User: The target is a DUF190 domain-containing protein.

Target sequence: MRGFLVIFFTQQSRRHQGKMLGDWIVDLAKEMGLRGATLSTGIEGFGHTGRLHSSHFFEFADQPTEIRMAITEDESDRLFKRLEAEDFSVFFIKTPIEMGSVGKNTNGPHSA

Starting antibody Fv: VH: QITLKESGPTLVKPTQTLTLTCTVSGFSLTDKMVHWIRQPPGKALEWLGVILTNGNAAYNAAFMSRLTITKDNSKNQVVLTMNNMDPVDTATYYCARHSSDFFGLAYWGQGTLVTVSS VL: DIQMTQSPSSLSASVGDRVTITCKASQDVFRFVAWYQQKPGKAPKLLIYDGTNRQTGVPDRFSGSGYGTDFTFTISSLQPEDIATYFCQQNFELAFTFGQGTKLEIK

Predicted structure:
């Protein structure tokens, strides 16, 4: 089926309604019954010079976070309408995709 | 203590411009958005618009041609301006803020009744 | 815009009665509905948020239920001080919209 890959980019320090913003977005996605959302944190960035021995490169006061989801057009429209009502802004990318299941149909409601 | 208070004229003539001020206390306008809602006597509440933390506003389409919402963060003031007032615009006007944890409007001003008549 | 249709428009009940008010959204608003109490001459008071959660300081005789498009507000045992107008609101998307209200009177 056709849909969108949506990725939100934020930081661990960003808060909304008493939660880390990334957690808040995942919780919203779960509430809206979206197909699934993956939160990842601690994206590493390394320089490759000999001076990267400095501990300053590993000062992770504010680690990047990403929230990725594959959703239908209708789900995307409803999600973004909700986010437009919130009092934060977040960078996103959105790209058309084809999505589905392949192989034996073994995924039931309990196969999580 | 979070408070909001509406102030401005209580009587406006038809065609005049209404200006109301919401003075807030206990929070920063850089941290929370503020909504304007009105209630005609004996009728339903109508959402008018919101001023966002970044200073942009969003409006109910029914009013956006004559409605402007602005703020001054340093004065803790949100200003509603509505042009071309008509007797049907007679209502109690409220400013309100949602909770920190959810979008329910937990904090309301006392409201100010604005009567539009000649 | 999402329309919120509330019923009944008025209701008369006795102290101790169970009172039920319903609200229907024209689109799925998930759990994003709030319920307010408004007494004459006063600003609305938030009672229920996110469909089912009681605001701090609200007596537990007040409750909310529902999800999606159909929402219910209940007073389990009506008290004399509960005379007011009650209304729902969707806050899923802008423009926020309110039900037309239910005027509750005590016999």

Every structure and every effect on binding here comes from computation, not experiment.

Would L:F92G outcompete the starting design? H: and L: mark the binder's heavy and light chains, each numbered sequentially; target residues have no prefix.

Reply: No, it is predicted to lose by a wide margin. L:Phe92, in CDR-L3, rests against Met32, Arg78 and Arg82, and its backbone hydrogen-bonds to Arg82. With glycine, no reliable binding arrangement emerges. Removing the ring probably empties this patch and loosens the loop.

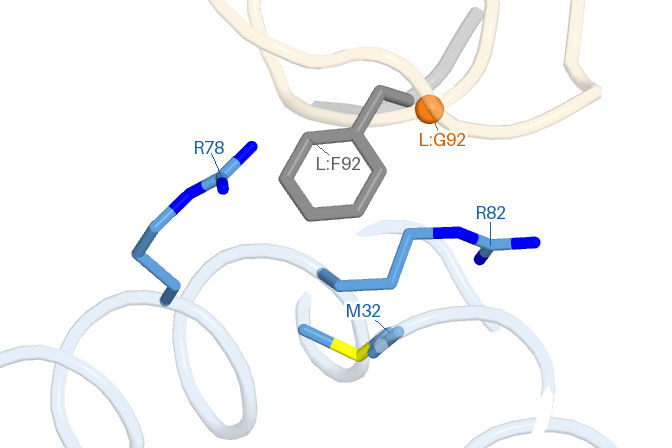
L:F92G beside Met32, Arg78 and Arg82, with the old side chain gray, the new residue orange and the target's residues blue. The close-ups each come from a single predicted structure, whose polar contacts are dashed; some don't hold up in repeat predictions, and the text doesn't count them.

User: With H:H98Q, would the complex be more or less stable?

Reply: More stable, in the prediction. H:His98, in CDR-H3, has no consistent target contact, whereas glutamine lies against Asp87 and hydrogen-bonds to it. The H:Met33 backbone also gains a bond to Asp87, amid some repacking elsewhere. A flexible amide may reach this acidic loop more easily than a ring. This variant becomes the baseline.

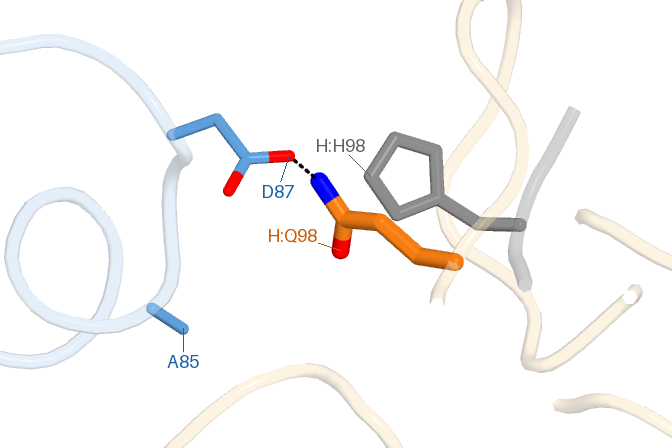
H:H98Q with the target's Ala85 and Asp87.

User: What does H:D31W do to binding?

Reply: Decline, predicted to be steep. H:Asp31, in CDR-H1, only grazes Asp87, yet the tryptophan variant cannot be placed with confidence. So faint a contact does not explain the loss.

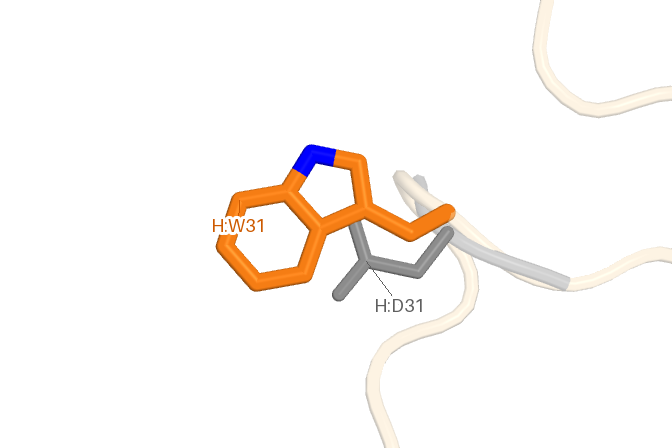
H:D31W overlaid on the baseline's pose, with no target residue near enough to draw.

User: Can H:M33F out-bind the baseline?

Reply: No, it is expected to fall far short. H:Met33, in CDR-H1, lies along Ala85, Glu86 and Asp87. Phenylalanine still meets the latter two, but loses Ala85 and the backbone bond to Asp87, and the binder shifts. A rigid ring seems to follow this loop less well than methionine.

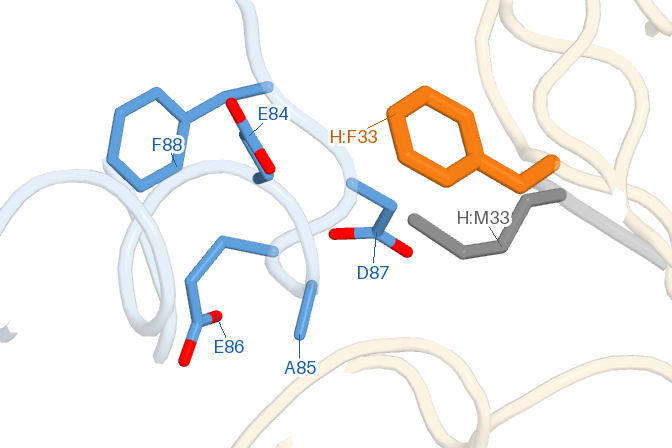
H:M33F with the target stretch from Glu84 to Phe88.

User: Is binding lost with L:F92L?

Reply: Yes, predicted binding drops sharply. Leucine yields no dependable model of the complex. Although hydrophobic, it presumably cannot replace the flat ring against Met32, Arg78 and Arg82.

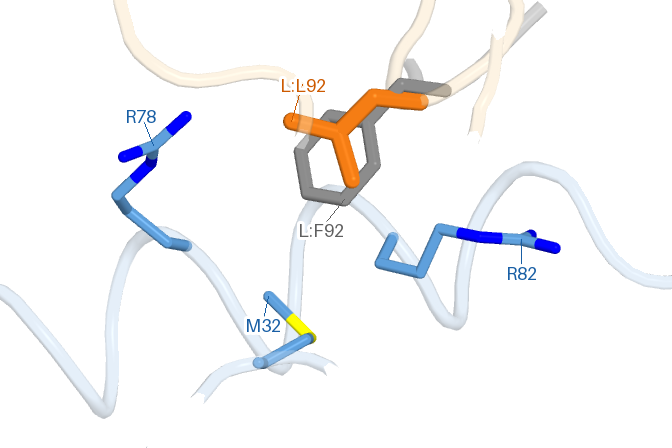
L:F92L with the target's Met32, Arg78 and Arg82.

User: Would you expect H:M33R to destabilise the complex?

Reply: Yes, the modelled complex is less stable. Arginine forms a salt bridge with Asp87 and hydrogen-bonds to the backbones of Ala85 and Glu86. However, methionine's packing on those two residues and its backbone bond to Asp87 disappear, and L:Phe32 leaves Leu28. The new polar bonds apparently do not repay the lost fit.

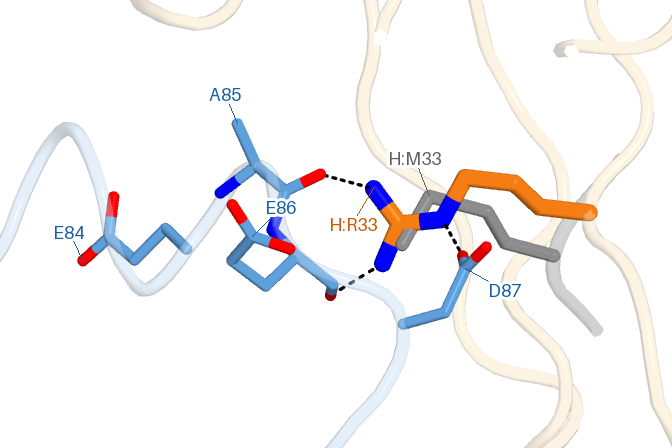
H:M33R with the target stretch from Glu84 to Asp87.

User: Would L:R31A beat the baseline in competition for the target?

Reply: No, it is predicted to lose heavily. L:Arg31, in CDR-L1, leans on Glu31 and forms a salt bridge with it. The alanine variant has no trustworthy placement, plausibly because it lacks both reach and charge.

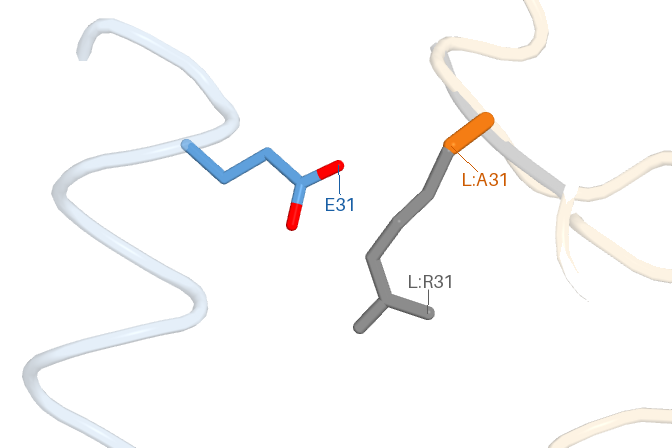
L:R31A overlaid on the baseline's pose, with the target's Glu31.

User: Does L:F32Q make the complex more or less stable?

Reply: Much less stable, as computed. L:Phe32, in CDR-L1, sits against Leu28 and Arg82, both in helices. With glutamine, the binding geometry becomes uncertain. A polar amide is probably a poor cover for leucine and the hydrocarbon part of arginine.

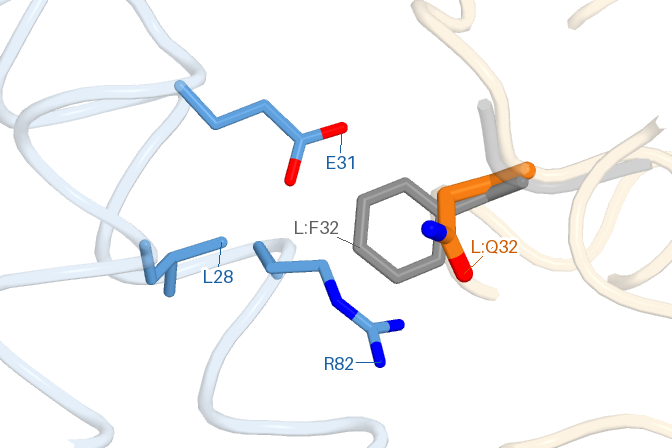
L:F32Q overlaid on the baseline's pose, with the target's Leu28, Glu31 and Arg82.

User: Give a verdict on the effect of L:R31I.

Reply: Decline, and a large predicted one. Isoleucine offers more nonpolar surface than alanine, but likewise gives no convincing complex. Together, these steps suggest that Glu31 needs a long, positively charged partner.

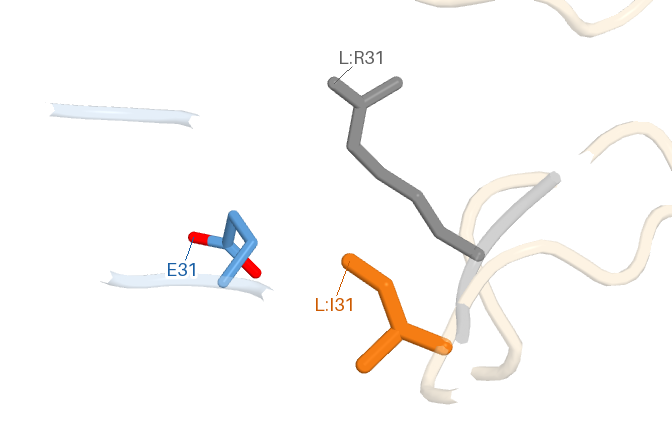
L:R31I with the target's Glu31.

User: Can H:T53L bind more tightly than the baseline?

Reply: Yes, the prediction says it can. H:Thr53, in CDR-H2, hardly reaches Asp87, while leucine settles against both Asp87 and Phe88. The longer nonpolar side chain likely fills spare room beside the target loop. It joins H:H98Q in the baseline.

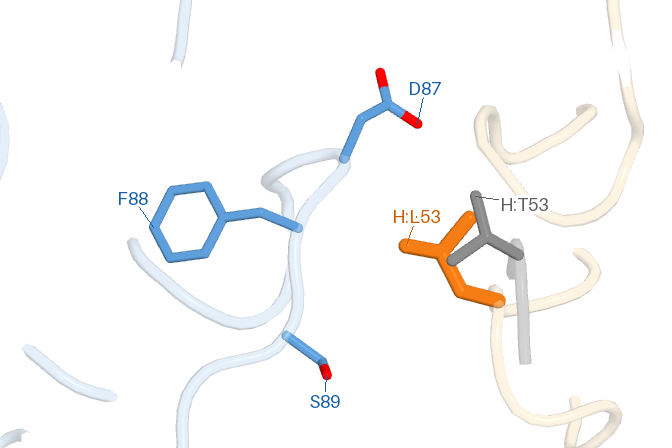
H:T53L with the target's Asp87, Phe88 and Ser89.

User: Does L:F92Y cost any binding?

Reply: Yes, computed binding falls a long way. Tyrosine keeps the Met32 and Arg82 contacts, but trades packing on Arg78 for a hydrogen bond to its backbone. Elsewhere, L:Asp28 loses its bond to Arg78 and H:Met33 leaves Ala85 and Glu86, though L:Tyr67 gains a bond to the Glu31 backbone. Accommodating the hydroxyl may disturb the wider interface.

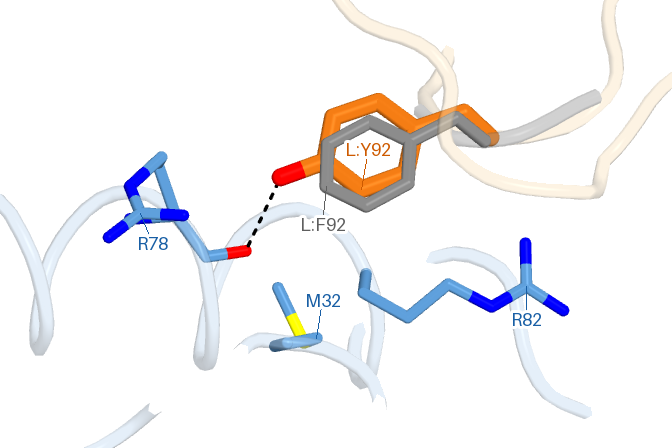
L:F92Y with the target's Met32, Arg78 and Arg82.

User: Should I expect H:F103P to destabilise the complex?

Reply: No, it is predicted to stabilise it. H:Phe103, in CDR-H3, contacts Gln17, Trp24, Arg82 and Glu86, while proline merely brushes Gln17 and Arg82. Meanwhile, H:Gln98 gains a hydrogen bond to the Ala85 backbone. Proline's own contacts do not explain the gain, but it may hold the loop in a helpful shape. The baseline takes on this mutation too.

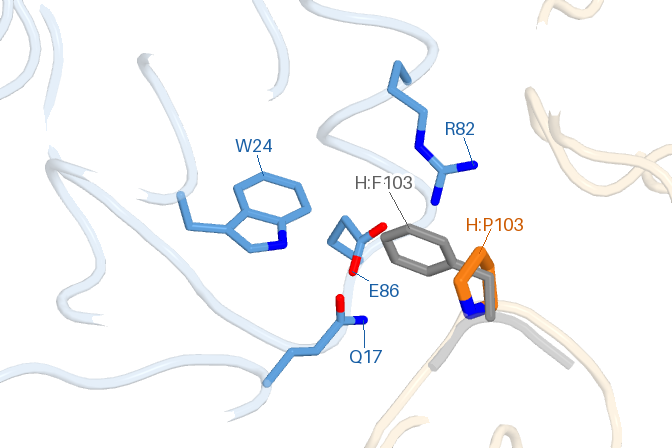
H:F103P with the target's Gln17, Trp24, Arg82 and Glu86.

User: Would H:S100R outcompete that baseline?

Reply: No, it is expected to trail far behind. Serine and arginine at this CDR-H3 position both just skim Gln17, and H:Met33 even gains packing on Asp87. The contacts leave this loss unexplained.

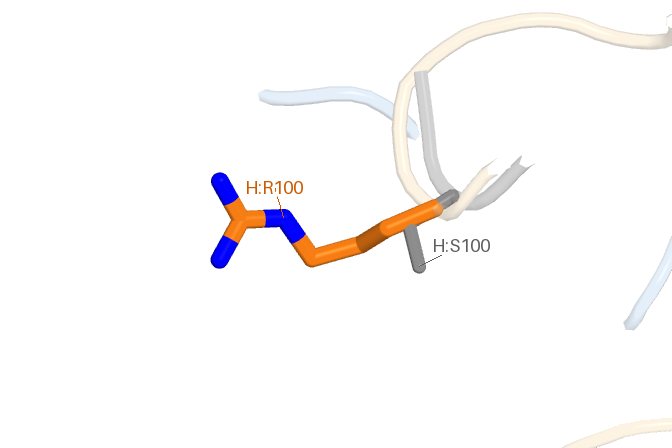
H:S100R, with no target residue near enough to draw.

User: If L:F92I goes in, is the complex more or less stable?

Reply: Less stable, by prediction. The backbone hydrogen bond to Arg82 survives, but the side-chain packing against Met32, Arg78 and Arg82 is gone. This suggests the ring supplies a grip that the backbone bond alone cannot.

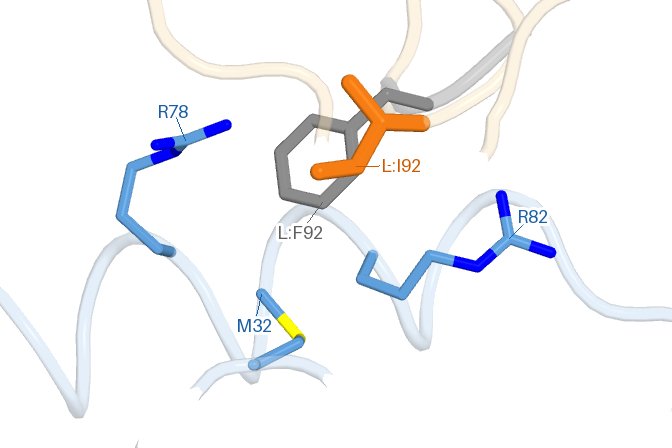
L:F92I with the target's Met32, Arg78 and Arg82.

User: Sum up the effect of L:L94K.

Reply: Decline, modelled as severe. L:Leu94, in CDR-L3, covers Ala85. Lysine instead lies against Glu84 and hydrogen-bonds to its backbone. L:Glu93 gains a salt bridge with Arg78, while L:Tyr67 loses a bond to Glu31. The methyl group of Ala85 probably prefers a nonpolar neighbour.

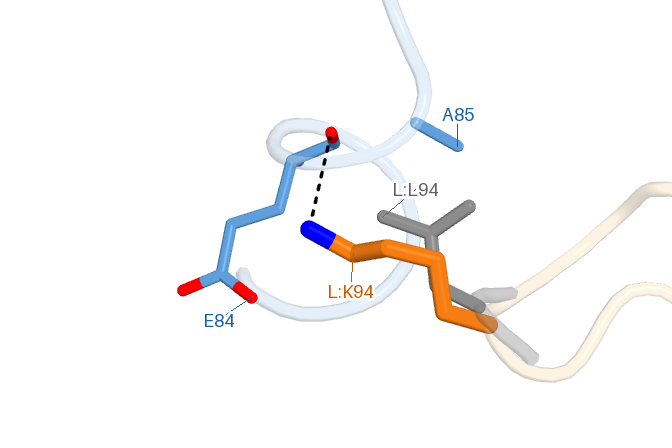
L:L94K with the target's Glu84 and Ala85.

User: Which design comes out best overall?

Reply: H:H98Q/H:T53L/H:F103P, which is predicted to bind far better than the start and has a confidently modelled interface.

Its sequence: VH: QITLKESGPTLVKPTQTLTLTCTVSGFSLTDKMVHWIRQPPGKALEWLGVILLNGNAAYNAAFMSRLTITKDNSKNQVVLTMNNMDPVDTATYYCARQSSDFPGLAYWGQGTLVTVSS VL: DIQMTQSPSSLSASVGDRVTITCKASQDVFRFVAWYQQKPGKAPKLLIYDGTNRQTGVPDRFSGSGYGTDFTFTISSLQPEDIATYFCQQNFELAFTFGQGTKLEIK

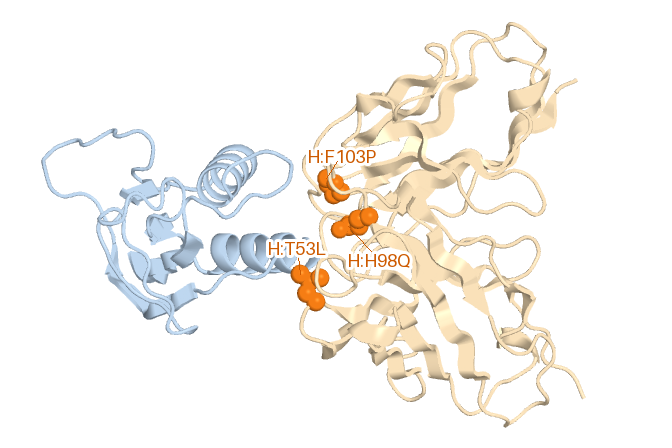
The whole final complex, with the target pale blue, the binder pale orange and the side chains that differ from the start as orange spheres.

User: What does this target want from a binder?

Reply: Against the helices, the predictions favor phenylalanine at L:92 for Met32, Arg78 and Arg82, and another at L:32 for Leu28 and Arg82. They also favor a positive L:Arg31 opposite Glu31 and a nonpolar L:Leu94 over Ala85.

Along Ala85 to Phe88, they favor a flexible, nonpolar H:Met33, leucine at H:53 to reach Phe88, and a hydrogen-bonding glutamine at H:98, which in the final design meets the Ala85 backbone. A compact proline is preferred to phenylalanine at H:103.

They argue against shrinking L:Phe92 or giving it a hydroxyl, making L:32 polar, removing the charge at L:31, and placing tryptophan at H:31, phenylalanine at H:33 or arginine at H:100. Even beside acidic target residues, the predictions favor keeping the nonpolar packing at H:33 and L:94 over adding a positive charge.